The target is a blue light sensor protein from a Rhodobacterales bacterium.

Target sequence: MLETKIKYLIYVSTPFGFNKKNINSILEISNLNNKKNSITGCLIYRSDLYLQYLEGPSKELENTYNKILNDKRHSNIKKLSENNSKRRLFASWAMRGDPLITSMWNNKDVMEGTVKKLNPAEAFKIFETVSREIDQFN

Starting nanobody, numbered sequentially along the chain: QVQLQESGGGLVQPGGSLRLSCAASGFIIEERMIRWYRQAPGEEREFVAFIFVELSRTNYADSVKGRFTISRDNGKNTLYLQMNSLKPEDTAVYFCVARTGFDRSSWGQGTQVTVSS

A model of the two together, with the target as the first chain:
Amino acid sequence: MLETKIKYLIYVSTPFGFNKKNINSILEISNLNNKKNSITGCLIYRSDLYLQYLEGPSKELENTYNKILNDKRHSNIKKLSENNSKRRLFASWAMRGDPLITSMWNNKDVMEGTVKKLNPAEAFKIFETVSREIDQFN
Amino acid sequence: QVQLQESGGGLVQPGGSLRLSCAASGFIIEERMIRWYRQAPGEEREFVAFIFVELSRTNYADSVKGRFTISRDNGKNTLYLQMNSLKPEDTAVYFCVARTGFDRSSWGQGTQVTVSS
Repeated sequence: MLETKIKYLIYVSTPFGFNKKNINSILEISNLNNKKNSITGCLIYRSDLYLQYLEGPSKELENTYNKILNDKRHSNIKKLSENNSKRRLFASWAMRGDPLITSMWNNKDVMEGTVKKLNPAEAFKIFETVSREIDQFN
Repeated sequence: QVQLQESGGGLVQPGGSLRLSCAASGFIIEERMIRWYRQAPGEEREFVAFIFVELSRTNYADSVKGRFTISRDNGKNTLYLQMNSLKPEDTAVYFCVARTGFDRSSWGQGTQVTVSS
């Protein structure tokens, strides 16, 4: 058996400087770094919200999250869930801005902190559902 | 495999009501994020409502809030869109939608709602 453990974490944050250039930069840099570190997951993005699921080897995931905490492109970062896992939900890392996922909350909900109030099980259920719906393992 | 079928459209006078149905096959509708959209002639598709039953989460477009309500029938794998106080501007083909792949969604065939005196 391999000694490497798989973990996941979920966090929410408030975008700072949201524009097409910054989104493209996040996509390009994150794809490269996450592939290198065997991290998969999904970043849901809106002009008022980042909500991300990351999974991978414990050490690489911790290092990646520390970089996320210091990233100036968002603020008000809160970890919603973190746990060990025996399997991955996602085959790769991807960004999702499409209306299916982003229409769950209106702007008032986000500003009032509704997403930050998700408990760990609710946060996981969202990404478990997203992973099933996008069927990346076919 | 994932399929959705809308029904319940029709002709109604302003101020009237209709209840649309969204029946699912190939999946359990409560386990998916479902949206209602509408499209008037010559217009782009417009978001109407969102539901994710497992989290008891709904969201409505401002133009329909307070007038439209999503509900479900336990055991029938069906969602409903109750449309009250209908206005001529609600005239459209209504669709329910679920995600079926990375860049794919499953749309029903649509059901026509016409609000006219």

All structures and binding effects described here are computed, and confirming them would take experiments.

In round 1, swapping in E31D/I34G is predicted to make the nanobody a stronger binder. In CDR1, the shorter D31 keeps the backbone hydrogen bond to target R132 and now also rests against that residue. Position 34 has no steady target contact before or after. Elsewhere, binder R35 gains a salt bridge to target E133, while binder Y37 and F52 meet target L100 and M104, respectively. Glycine may let its neighbours settle differently, but neither edit is tested alone. Both enter the baseline, the best design so far.

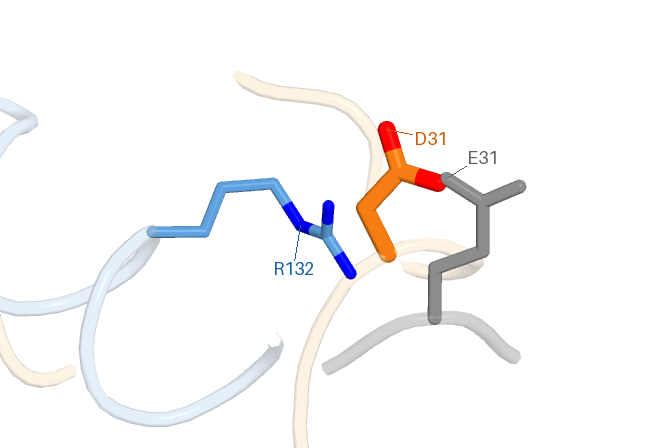
E31D beside target R132, with the old side chain gray, the new one orange and the target blue. The close-ups each come from a single predicted structure, whose polar contacts are dashed; a bond that most other predictions lack is treated as absent in the text.

Should R32K/L55F be adopted in round 2, the target is expected to be held far more weakly. In the baseline, binder R32 lies against target E133, and L55 in CDR2 fits against the helical target residues E122, K125 and I126. The variant cannot be placed reliably, so crowding by the larger phenylalanine is only a possibility. The baseline stands.

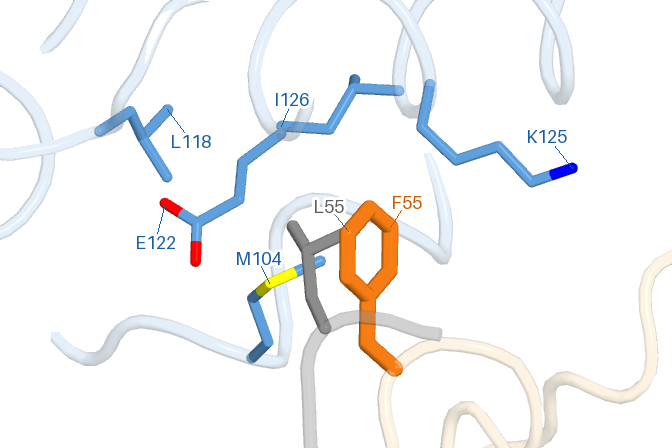
L55F with target M104, L118, E122, K125 and I126.

After R99Q/T100V/F102L/S105Y in round 3, the modelled binder holds the target more tightly than the baseline does. In CDR3, Q99 stays against target E133 but gives up arginine's salt bridge to D98, its packing with L100 and I101, and its proximity to the like-charged R96. Binder Y105 hydrogen bonds to target R96 and D98 and covers L100, which serine only grazed. Binder V100 reaches target F137, as do V2 and F27, and binder L102 adds target I134 to its contacts. Binder D31 also gains a salt bridge to target K125. Less repulsion and more nonpolar contact plausibly contribute, and all four edits are carried forward.

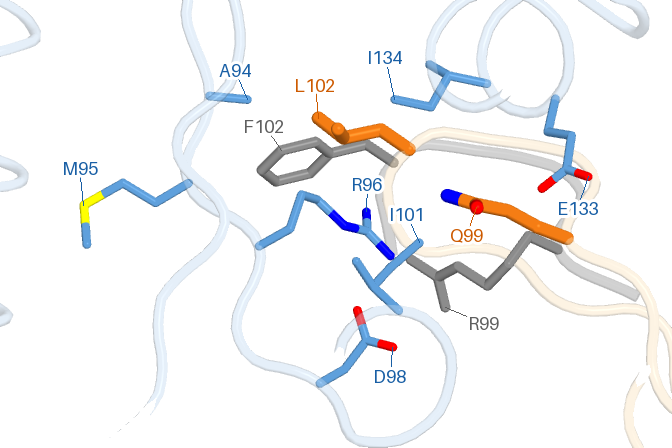
R99Q/F102L with target A94, R96, D98, I101, E133 and I134.

In round 4, D31N/R35S/F52W/E54D likely disfavors complex formation by a large margin. Neutral N31 loses the salt bridges to target K125 and R132, S35 loses the hydrogen bond to the backbone of target L100, and D54 no longer reaches target K125. Binder W52 spreads over target M104, I126 and T129, but the pose shifts and binder V2 and F27 leave target F137. The new packing apparently cannot offset these losses, and the edits are dropped.

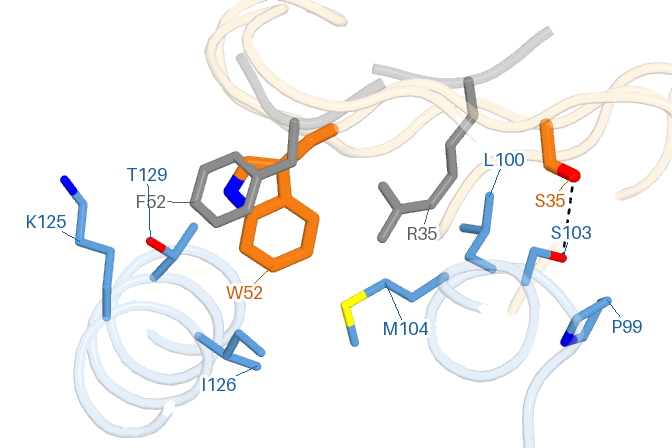
F52W/R35S with target P99, L100, S103, M104, K125, I126 and T129.

Introducing F50W/E54D/G101V/L102V in round 5 leaves a much weaker predicted binder. In the baseline, F50 sits on target S103 and M104, E54 on K125, and L102 on A94 and I134, while G101 skims target E133 and I134. No dependable complex emerges for the variant. Extra bulk at binder position 50 or 101 could interfere, but the cause is unresolved.

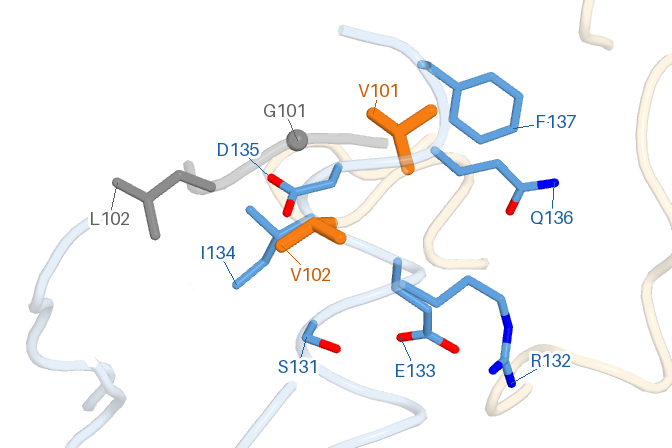
L102V/G101V laid onto the baseline pose, with target residues S131 through F137.

Should V100I/L102Q be adopted in round 6, the target is predicted to be held about equally tightly. Binder I100 meets target F137 just as valine does. Polar Q102 gives up leucine's packing with target A94 and I134, and both it and binder Y105 lose their hydrogen bonds to target R96. These contacts may be dispensable, or the larger isoleucine may compensate. The baseline is retained.

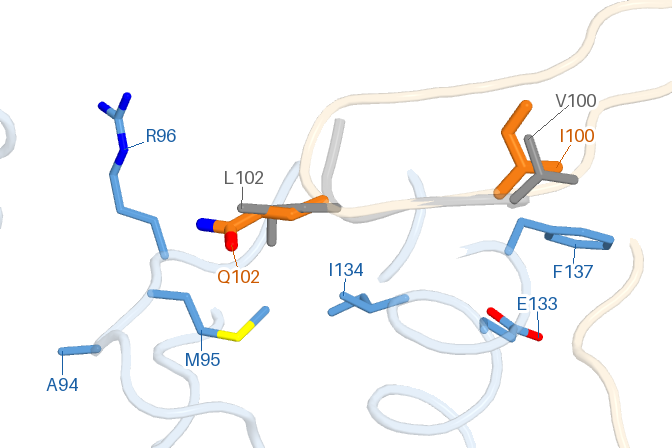
L102Q/V100I with target A94, M95, R96, E133, I134 and F137.

After F27L/G101S in round 7, the binder is expected to grip more loosely than the baseline. L27 still contacts target F137, and S101, like glycine, only brushes target I134. The losses lie farther away: binder D31 loses its salt bridge to target K125, and framework Y37 its hydrogen bond to the backbone of target P99. Since binder F52 and Q99 gain packing, a costly overall rearrangement seems more likely than a single missing contact.

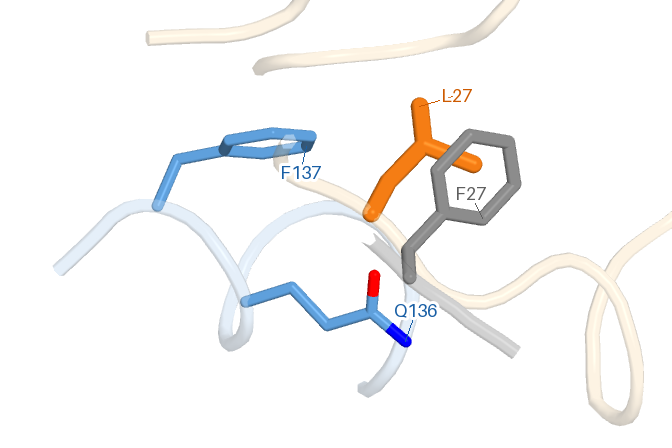
F27L with target Q136 and F137.

In round 8, L55F/R57K/L102G/D103S likely works strongly against complex formation. The edits replace binder L55 on the target helix around K125, R57 on target M104 and W105, and L102 and D103 near target R96. Without a trustworthy pose, the new contacts are unknown. L55F has now appeared in two large setbacks, which casts suspicion on it without isolating it.

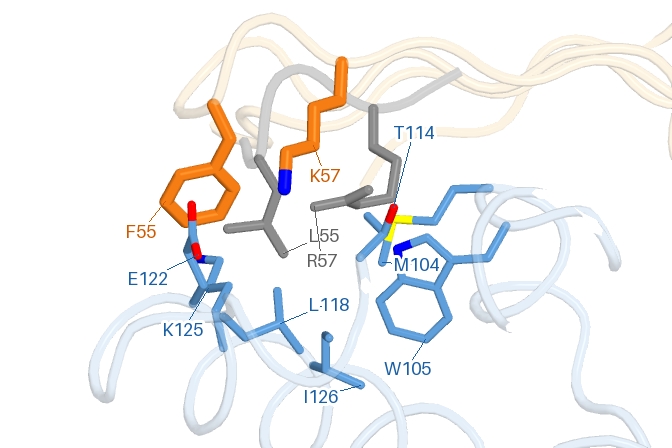
L55F/R57K with target M104, W105, L118, E122, K125 and I126.

Swapping in R35K/L55S/Q99L/L102W in round 9 is computed to give a far weaker binder. The baseline uses R35 against target L100, L55 against E122, K125 and I126, Q99 against E133, and L102 against A94 and I134. Serine may be too small and polar to replace L55, and tryptophan too large at 102, but the variant's placement is too uncertain to check either idea.

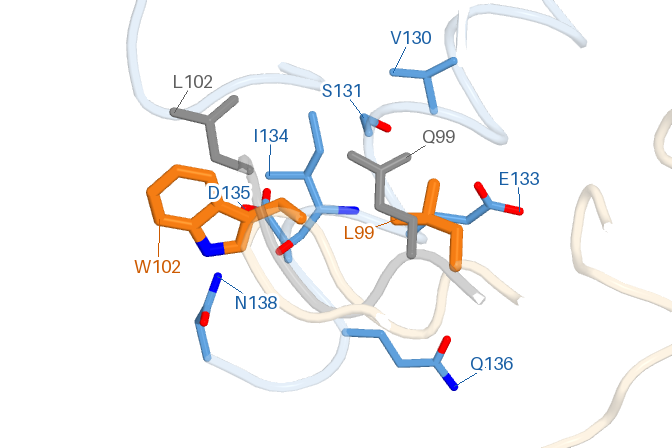
L102W/Q99L laid onto the baseline pose, with target V130, S131, E133, I134 and nearby residues.

Should R32S/R57S be adopted in round 10, a weaker hold on the target is predicted. Binder S32 remains against target E133 but loses the hydrogen bond to Q136. Binder S57 hardly reaches target M104, whereas arginine's long side chain lies across both M104 and W105. Binder D31 and R35 also lose polar contacts. Despite small gains elsewhere, serine appears too short at one or both sites.

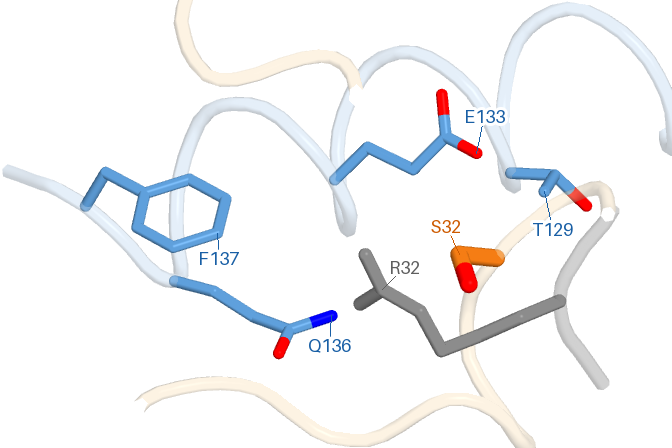
R32S with target T129, E133, Q136 and F137.

After E54A/R57F/V100I in round 11, the modelled binder holds on more loosely than the baseline does. Each new side chain keeps its target partners: A54 has K125, F57 has M104 and W105, and I100 has F137. These local contacts do not explain the decline. Binder D31, however, loses its salt bridges to target K125 and R132 as the acid at 54 disappears, so poorer charge pairing may be responsible.

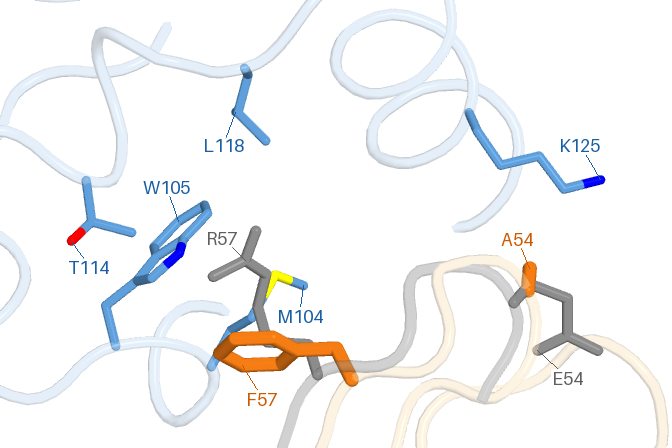
R57F/E54A with target M104, W105, T114, L118 and K125.

In round 12, D31L/E54N likely disfavors complex formation severely. Binder L31 makes no lasting contact where aspartate paired with target K125 and R132, although N54 still touches K125. Binder M33 also loses its packing with target M104 and its backbone hydrogen bond to E133. Both edits remove negative charge, suggesting, with round 4, that this basic patch on the target needs an acidic partner.

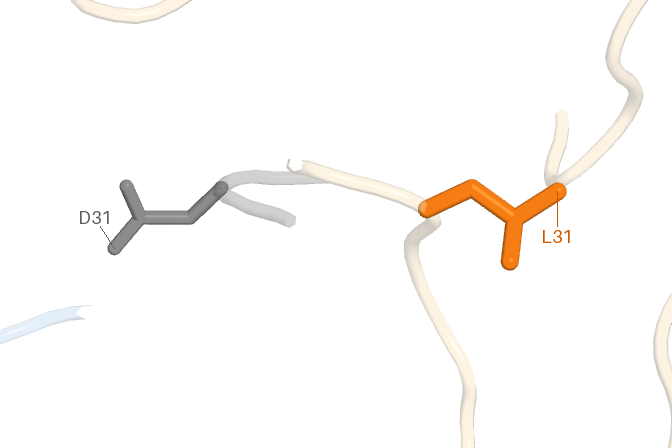
D31L, with the old binder laid onto the new pose and no target residue near enough to draw.

Introducing R35L/F50L/L102I/D103Q in round 13 is expected to leave a weaker binder. L35 still touches target L100, but its side chain cannot hydrogen bond to that residue's backbone. Binder L50 keeps target S103 and M104, I102 moves against target F90, R96, S131 and E133, and Q103 leans on R96. Meanwhile binder V2 and F27 leave target F137, and binder D31 loses its salt bridge to target K125. These mixed changes single out no one edit.

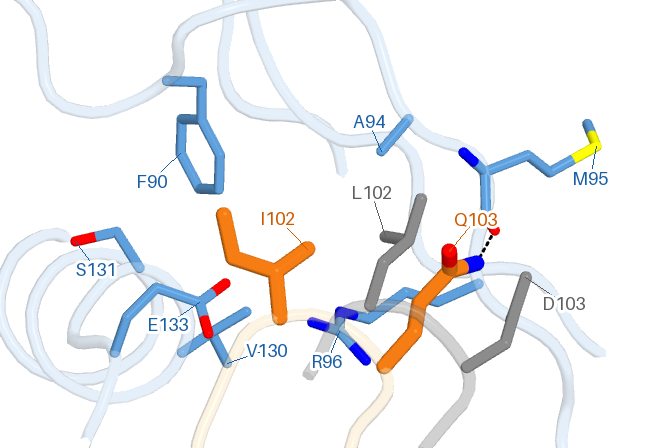
L102I/D103Q with target F90, A94, R96, S131 and E133.

Should F52M/Q99I be adopted in round 14, the predicted hold on the target stays about the same. Binder M52 keeps target K125 and T129 and adds I126, suggesting that a flexible nonpolar chain can stand in for the ring. Binder I99 adds target L100 and I101, while D31 loses its salt bridge to target R132. Gains and losses may cancel, and the baseline is unchanged.

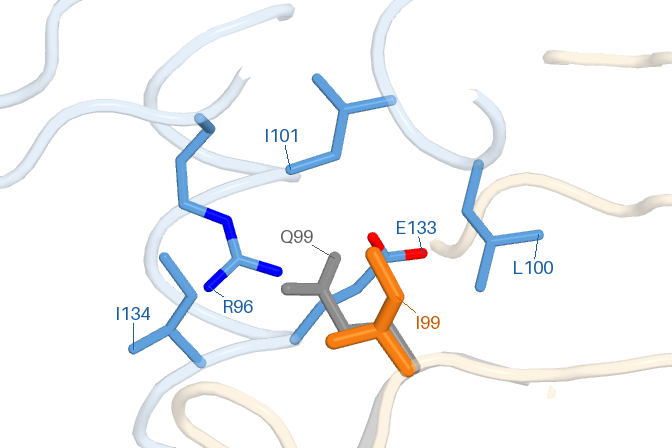
Q99I with target R96, L100, I101, E133 and I134.

After F52L/Q99R in round 15, the binder's computed grip is looser than the baseline's. L52 only grazes target M104 and T129, where phenylalanine rested on K125 and T129. The restored R99 forms a salt bridge with target E133, but binder Y105 loses its hydrogen bond to target R96, and D31 its pairing with target K125. The new salt bridge seems insufficient to repay these losses.

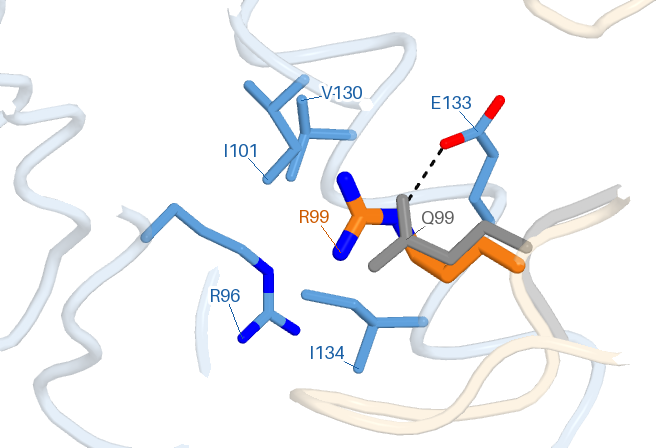
Q99R with target R96, I101, V130, E133 and I134.

In round 16, R35G/S56G/R57F likely favors complex formation. Binder F57 keeps target M104 and W105 and extends to L118, a nonpolar cluster suited to an aromatic ring. G35 gives up the hydrogen bond to target L100, and position 56 still has no steady contact. The pose shifts: binder V2 and F27 trade target F137 for I134, and binder R32 hydrogen bonds to the backbone of target R132. Binder D31 loses its salt bridge to target K125, but E54 now pairs with both K125 and R132. Because R57F and smaller residues at 35 also appeared in weaker variants, the benefit probably depends on the combination. All three edits are kept.

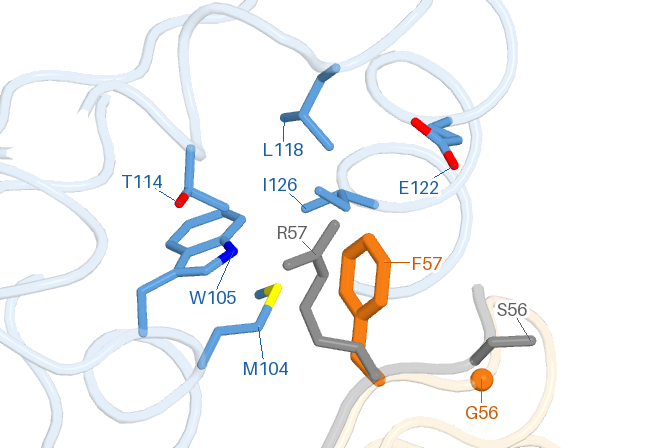
R57F/S56G with target M104, W105, T114, L118, E122 and I126.

The best design overall carries E31D/I34G/R35G/S56G/R57F/R99Q/T100V/F102L/S105Y. Its interface is modelled with confidence, and it is predicted to bind far better than the starting nanobody.

Final sequence: QVQLQESGGGLVQPGGSLRLSCAASGFIIEDRMGGWYRQAPGEEREFVAFIFVELGFTNYADSVKGRFTISRDNGKNTLYLQMNSLKPEDTAVYFCVAQVGLDRYSWGQGTQVTVSS

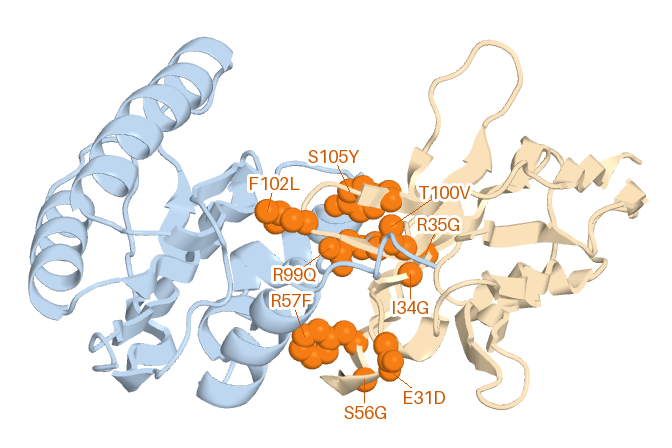
The final complex, with the target pale blue, the binder pale orange and side chains that differ from the start as orange spheres.

For this target, the predictions favor broad nonpolar coverage of the helices bearing L100, I126 and T129 and the loop at M104 and W105. Binder M33, Y37, F50, F52, L55 and F57 supply it, with methionine apparently tolerated at 52. They also favor acids at binder positions 31 and 54, facing target K125 and R132, although which acid forms the salt bridges depends on the pose. In CDR3, the preferred combination is an uncharged residue at 99, a branched nonpolar one at 100 against target I134 or F137, leucine or perhaps glutamine at 102, and tyrosine at 105 against target D98 and L100. Glycines at binder positions 34, 35 and 56 are supported only alongside their accompanying edits.

The predictions argue against neutralizing binder position 31 or 54, replacing L55 with phenylalanine or serine, shortening R32, changing F50 or enlarging G101. Each of these came with other edits, so the cautions are inferences from combinations.